Biochemist: A binder to a small, largely helical domain has to shield oily side chains from water while accommodating the charges around them. How does a nanobody manage that on the FtsK gamma domain-containing protein from Bacillota?

The target sequence is: MNFFEDELMKEAISEVLRQQKASTTMLQRRFHIGYNRAHRLIQHMETMGIISGKNGYEARKIIMDEGDVIFKYLR

The starting nanobody is: EVQLVESGGGLVQAGGSLRLFCAASGFSFKNLTLAWLRQAPGKRREWVAMIEADGSTDYADSVKDRFTISRDNAKNTVSLQMNSLKPEDTAIYFCAARERSDGDPSYGKYHWGQGTQVTVSS

Here is the predicted structure of the unmutated complex.
Amino acid sequence: MNFFEDELMKEAISEVLRQQKASTTMLQRRFHIGYNRAHRLIQHMETMGIISGKNGYEARKIIMDEGDVIFKYLR
Amino acid sequence: EVQLVESGGGLVQAGGSLRLFCAASGFSFKNLTLAWLRQAPGKRREWVAMIEADGSTDYADSVKDRFTISRDNAKNTVSLQMNSLKPEDTAIYFCAARERSDGDPSYGKYHWGQGTQVTVSS
Repeated sequence: MNFFEDELMKEAISEVLRQQKASTTMLQRRFHIGYNRAHRLIQHMETMGIISGKNGYEARKIIMDEGDVIFKYLR
Repeated sequence: EVQLVESGGGLVQAGGSLRLFCAASGFSFKNLTLAWLRQAPGKRREWVAMIEADGSTDYADSVKDRFTISRDNAKNTVSLQMNSLKPEDTAIYFCAARERSDGDPSYGKYHWGQGTQVTVSS
């Protein structure tokens, strides 16, 4: 799977780390993109292990160390 | 207690040079992977250069051939020589370190310095 097919992927990951928040709404507003594109970015981050899965009303958590994110995905 | 302290930042004219230093304490320095990263206003924190415990180096394309990372195991320091500086190099520069867990590249936590400001004027 090529998580980086979307050109926004690296910037989206960086914004999630900066905000300490992973939500489709945040990405839509920050990057002026539609729901489906923002949702795919979030789903990819979950699959990459950067953020937790959806769990009821609980907000998604960043679960990967920032250094690991940068050196694994943002090089 | 592990600590990383950056120094050497400042204001420099475009085309100039600057050398950053990072002093590490509380580590087994020879086993560290060491890196420099930077963050400009409104931009993501991006890696700049890294040097492994064995001395091998890697650089971001944007700084390749202009910046040189070096380590001094006797002094427990890592440095970044920055030549041919451009206004686009303006950022807070962070030193980062990760101890190798005996060949486990997926384990560990990065430790970060406080950062040092580099400003390149045109």

Structural biologist: All the structures and binding outcomes here are computed, and none is measured. Numbering runs sequentially along each chain, without an antibody scheme. Each round edits the best design so far, the template.

Biochemist: Does the binder attach better after Met50Leu, in CDR2?

Structural biologist: Yes, it is predicted to attach better, and this becomes the template. The starting design has no reliable placement, whereas Leu50 rests against the target's Phe71. A branched, less flexible side chain may fit that ring more snugly.

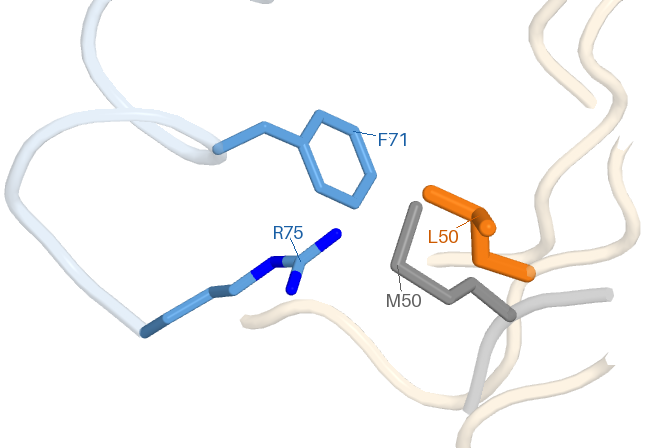
Met50Leu near target Phe71 and Arg75, with the old side chain gray, the new one orange and target residues blue. These views use one predicted model apiece and draw its polar contacts as dashes; the discussion ignores those that don't recur across predictions.

Biochemist: Would you expect Tyr110Met, in CDR3, to destabilise the complex?

Structural biologist: Yes, severe destabilisation is predicted. Tyr110 lies against target Gly67, Asp68 and Phe71, and its backbone hydrogen-bonds to Asp65. With methionine no convincing pose emerges, perhaps because a flexible chain cannot replace the ring's packing.

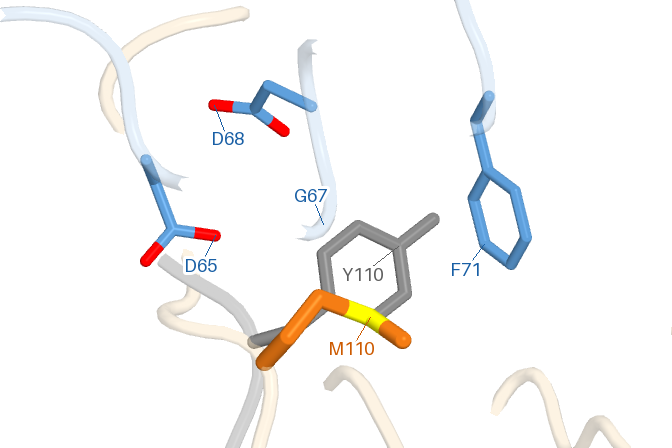
Tyr110Met with target Asp65, Gly67, Asp68 and Phe71.

Biochemist: What do you anticipate from Asp58Thr in CDR2 with Arg100Ser in CDR3?

Structural biologist: A steep decline in predicted binding, with no dependable pose. Asp58 gives up a salt bridge to target Arg75, while Arg100 has no steady contact to lose. The bridge is a suspect, but this round cannot separate the edits.

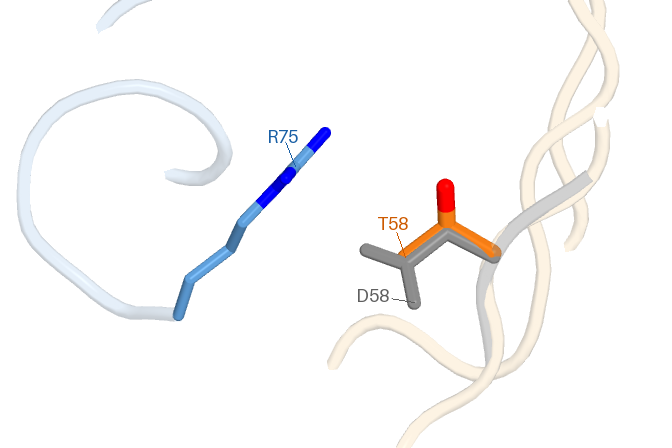
Asp58Thr with target Arg75.

Biochemist: Is binding better or worse after Arg98Tyr and Gly108Tyr, both in CDR3?

Structural biologist: Far worse, the prediction says, and the placement becomes uncertain. Arg98 forms a salt bridge with target Asp68, which Gly108 only grazes. Removing the positive charge, crowding that aspartate, or both could be responsible.

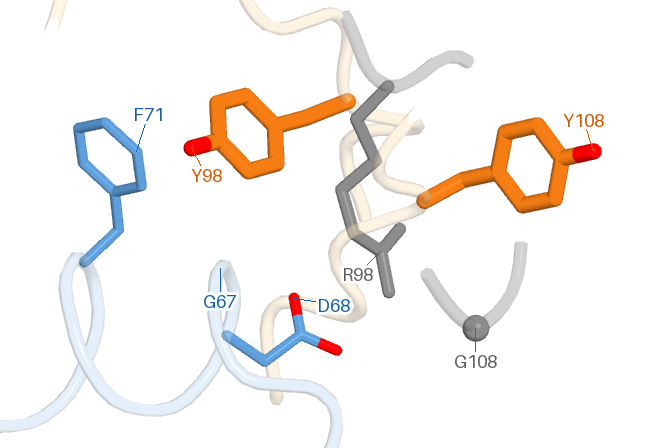
Arg98Tyr and Gly108Tyr with target Gly67, Asp68 and Phe71.

Biochemist: Is binding preserved with Thr33Ala, in CDR1, plus Arg100Ser?

Structural biologist: Yes, it is essentially preserved as modelled, so the template stays. Neither position touches the target steadily, before or after. Serine is evidently tolerable at 100 in this combination.

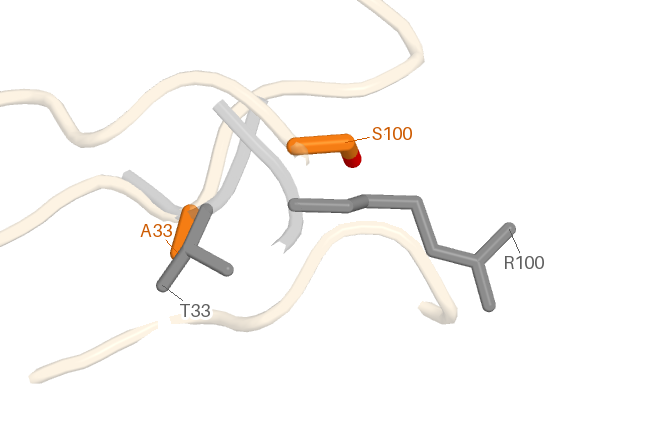
Thr33Ala and Arg100Ser, with no target residue close enough to draw.

Biochemist: Does Thr33Ala help or hurt alongside Asp102Ala, in CDR3?

Structural biologist: The pair helps predicted binding, and both edits enter the template. Neither position has a steady contact in either form, though the binder's framework Arg44 gains a hydrogen bond to target Ser14. Local contacts don't explain the gain.

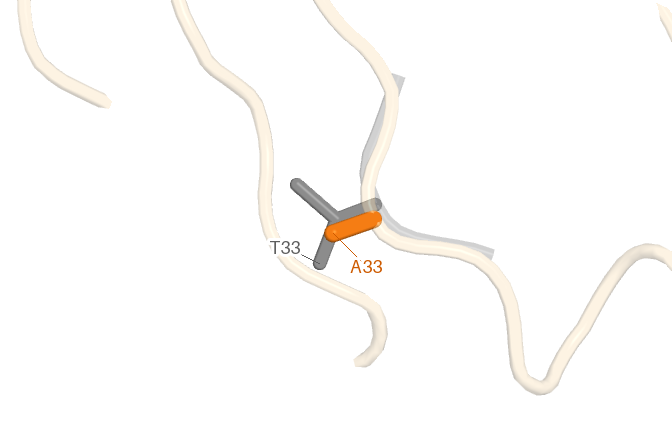
Thr33Ala, with no target residue close enough to draw.

Biochemist: Does the binder attach better after Tyr110Ile?

Structural biologist: No, it is expected to attach far less well. Tyrosine's contacts with target Asp65, Gly67, Asp68 and Phe71 give way to an unresolved pose. As with methionine, being hydrophobic seems insufficient here.

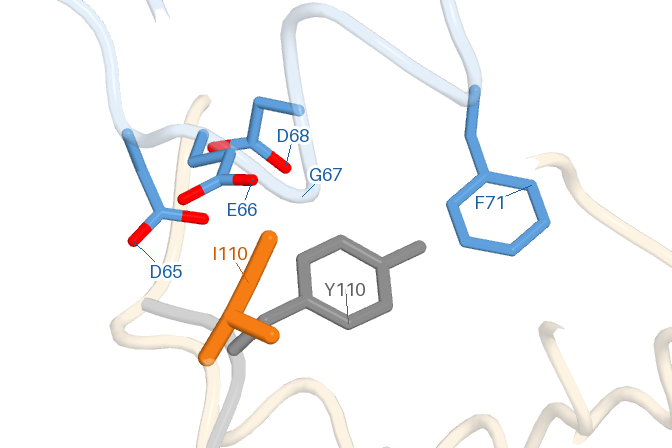
Tyr110Ile with target Asp65, Glu66, Gly67, Asp68 and Phe71.

Biochemist: Would Ala35Met in CDR1 with Lys109Asn in CDR3 destabilise the complex?

Structural biologist: Yes, it is predicted to be less stable. Ala35 sits against target Phe71, which methionine merely brushes, and Asn109 loses lysine's contact with target Asp65. The binder's Leu37 and Trp47 also leave Phe71, and Arg44 loses its hydrogen bond, despite new packing by Arg98 and Tyr107. Extra bulk at 35 may push the ring away from the framework.

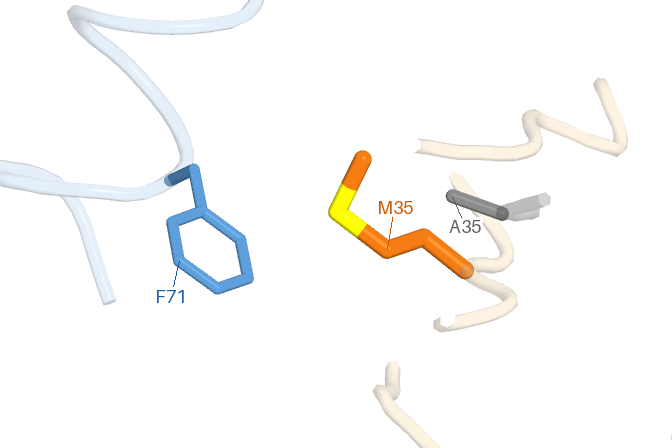
Ala35Met with target Phe71.

Biochemist: What outcome would you anticipate for Glu52Asp, in CDR2, with Arg98Asp?

Structural biologist: A large computed decline, without a trustworthy pose. Glu52 has no steady partner, but Arg98 pairs with target Asp68, so aspartate at 98 probably turns attraction into repulsion.

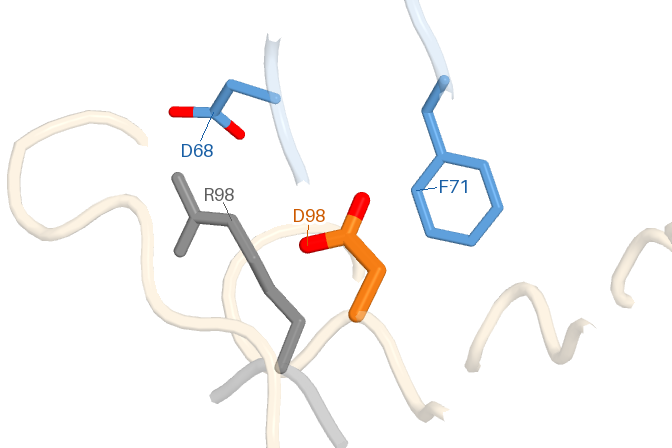
Arg98Asp with target Asp68 and Phe71.

Biochemist: And with Arg98Asp alone, better or worse?

Structural biologist: Far worse in the prediction, again with no settled pose. Reversing the charge opposite target Asp68 is enough, without any edit at 52.

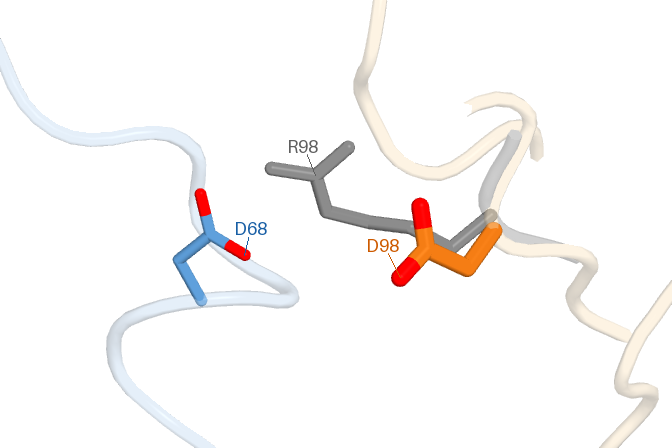
Arg98Asp with target Asp68.

Biochemist: Is binding preserved when Asp58Thr comes with Tyr110Thr?

Structural biologist: Preserved and improved, as modelled, giving a new template with a shifted pose. Thr58 trades the salt bridge for packing against target Arg75 and a hydrogen bond to the backbone of Leu74. Thr110 still meets target Gly67 and Phe71, but no longer Asp65 or Asp68.

Elsewhere, binder Ala33 reaches Phe71, Arg44 moves from target Ser14 to Gln20, and Arg45 forms a salt bridge with target Glu66, while binder Leu37 leaves Phe71. Asp58Thr fares badly in its earlier pairing, so context seems to matter. A small polar residue at 110 may allow the shift, but neither edit earns the credit alone.

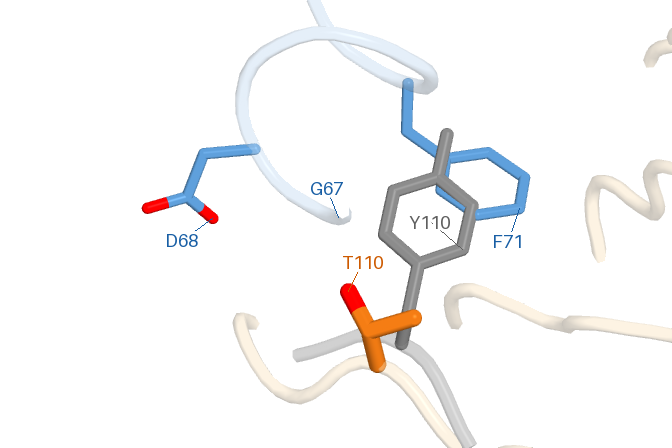
Tyr110Thr with target Gly67, Asp68 and Phe71, the old binder laid onto the new pose.

Biochemist: Do Leu50Asp and Thr58Ile help or hurt?

Structural biologist: They hurt predicted binding badly, leaving no clear placement. Leu50 now nestles against target Ile70, Phe71 and Arg75, where burying a carboxylate is probably costly. Isoleucine at 58 also lacks a hydroxyl to offer the backbone of target Leu74.

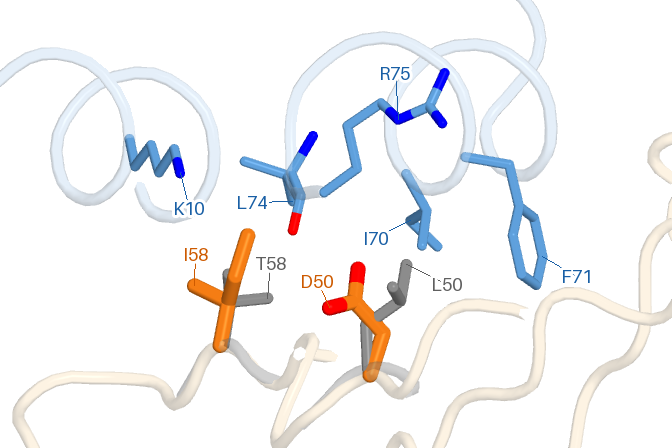
Leu50Asp and Thr58Ile with target Lys10, Ile70, Phe71, Leu74 and Arg75.

Biochemist: Does the binder attach better with Tyr59Ile, in CDR2, and Arg98Thr?

Structural biologist: No, modelled attachment is much poorer, and the pose is undetermined. Tyr59 only skims target Glu11, whereas Arg98 both pairs with Asp68 and leans on Phe71. The short, neutral threonine is the likelier cause.

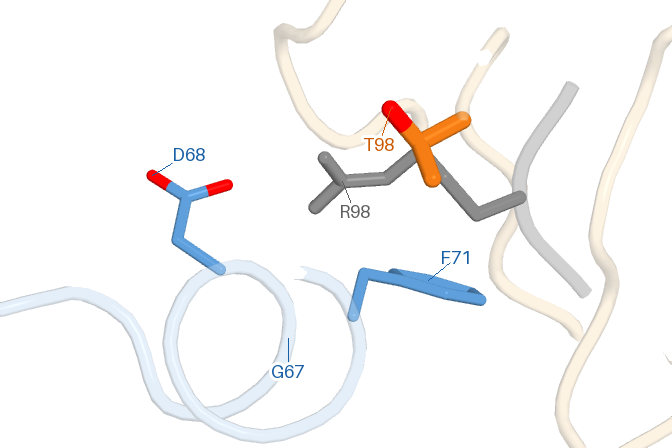
Arg98Thr with target Gly67, Asp68 and Phe71.

Biochemist: Would Arg98Asp destabilise the complex on the present template?

Structural biologist: Yes, greatly, according to the prediction, and no reliable pose remains. The shifted arrangement apparently still depends on arginine reaching target Asp68 and Phe71.

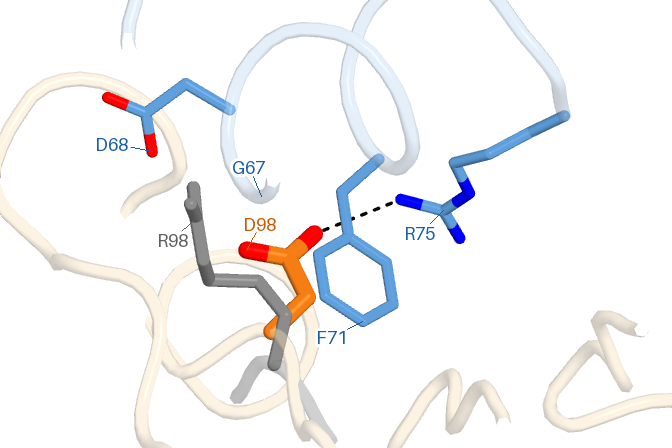
Arg98Asp with target Gly67, Asp68, Phe71 and Arg75.

Biochemist: What do you anticipate from Leu34Ile, in CDR1, with Arg98Tyr?

Structural biologist: A sharp drop in expected binding. Either residue at 34 hardly reaches target Phe71. Tyr98 lies against Asp68 and Phe71 but makes no salt bridge. Although Thr110 gains hydrogen bonds to Asp68, binder Glu46, Trp47 and Leu50 lose packing against target Arg18, Leu74 and Ile70, respectively. Packing at 98 seems a poor substitute for charge.

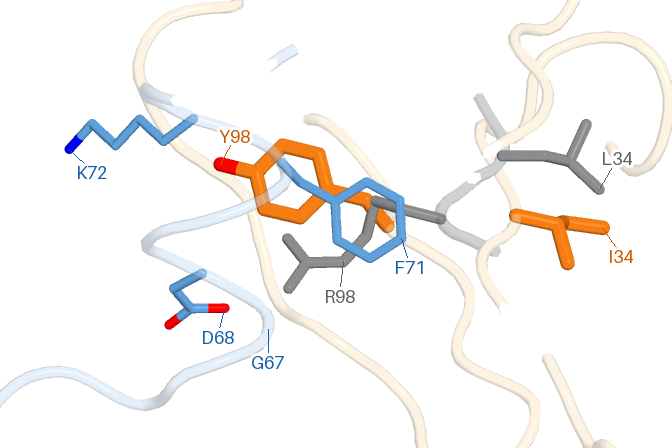
Arg98Tyr and Leu34Ile with target Gly67, Asp68, Phe71 and Lys72.

Biochemist: Is binding better or worse after Arg98Glu with Arg100Thr?

Structural biologist: Much worse, as computed, with no credible pose. Glutamate would set a negative charge against target Asp68. On this template Arg100 also has something to lose, since it touches target Phe71 and hydrogen-bonds to its backbone, albeit near the like charge of Arg75. Both edits may contribute.

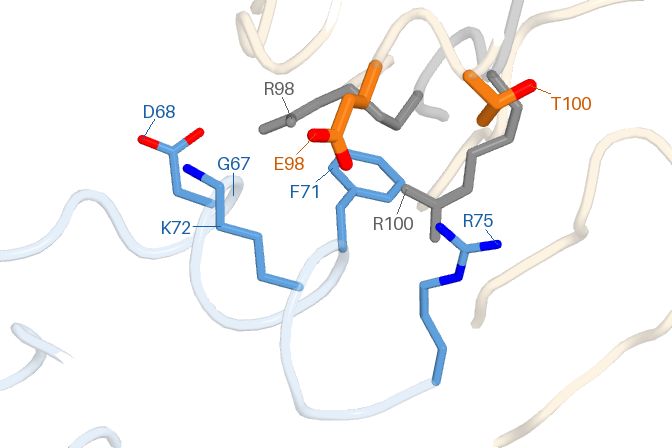
Arg98Glu and Arg100Thr with target Gly67, Asp68, Phe71, Lys72 and Arg75.

Biochemist: Is binding preserved with Glu52Asp alone?

Structural biologist: It is predicted to improve, and the edit joins the template. Glu52 now forms a salt bridge with target Arg75, and Asp52 keeps it. The contacts don't explain the difference, though a shorter side chain may sacrifice less freedom on pairing.

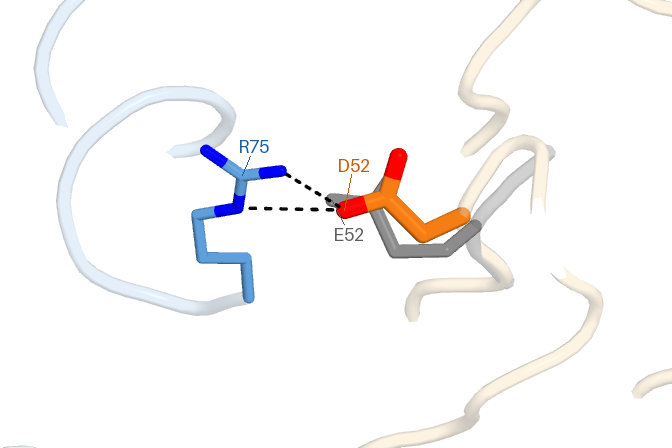
Glu52Asp with target Arg75.

Biochemist: Which design is best overall?

Structural biologist: That one, carrying Thr33Ala, Met50Leu, Glu52Asp, Asp58Thr, Asp102Ala and Tyr110Thr. It is predicted to bind far better than the start, with a confidently modelled interface.

Its sequence is: EVQLVESGGGLVQAGGSLRLFCAASGFSFKNLALAWLRQAPGKRREWVALIDADGSTTYADSVKDRFTISRDNAKNTVSLQMNSLKPEDTAIYFCAARERSAGDPSYGKTHWGQGTQVTVSS

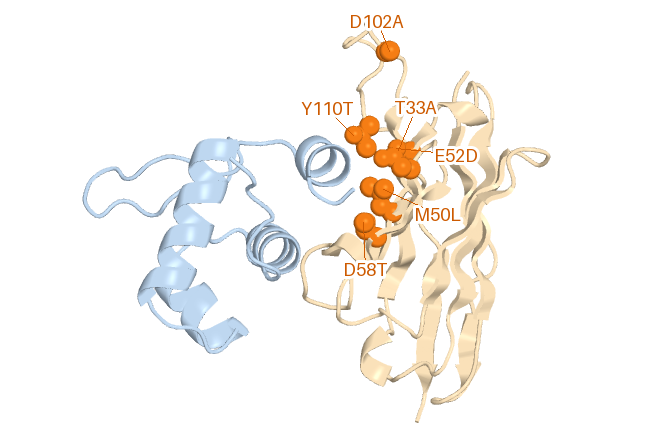
The whole final complex, with the target pale blue, the binder pale orange and side chains that differ from the start as orange spheres.

Biochemist: So what does this target want from a binder?

Structural biologist: The predictions favor close hydrophobic packing around target Ile70, Phe71 and Leu74, supplied by the binder's Leu50, small alanines at 33 and 35, and framework Leu37 and Trp47. Around that patch they favor complementary charges, above all binder Arg98 against target Asp68, with Asp52 against Arg75, Arg45 against Glu66 and Glu46 against Arg18. Threonines at 58 and 110 are favored as a pair.

They argue against replacing Arg98, since every variant doing so fares far worse, and against methionine or isoleucine at 110. Bulk at 35, an acid at 50 and isoleucine at 58 also look unfavorable, though those warnings rest on paired edits.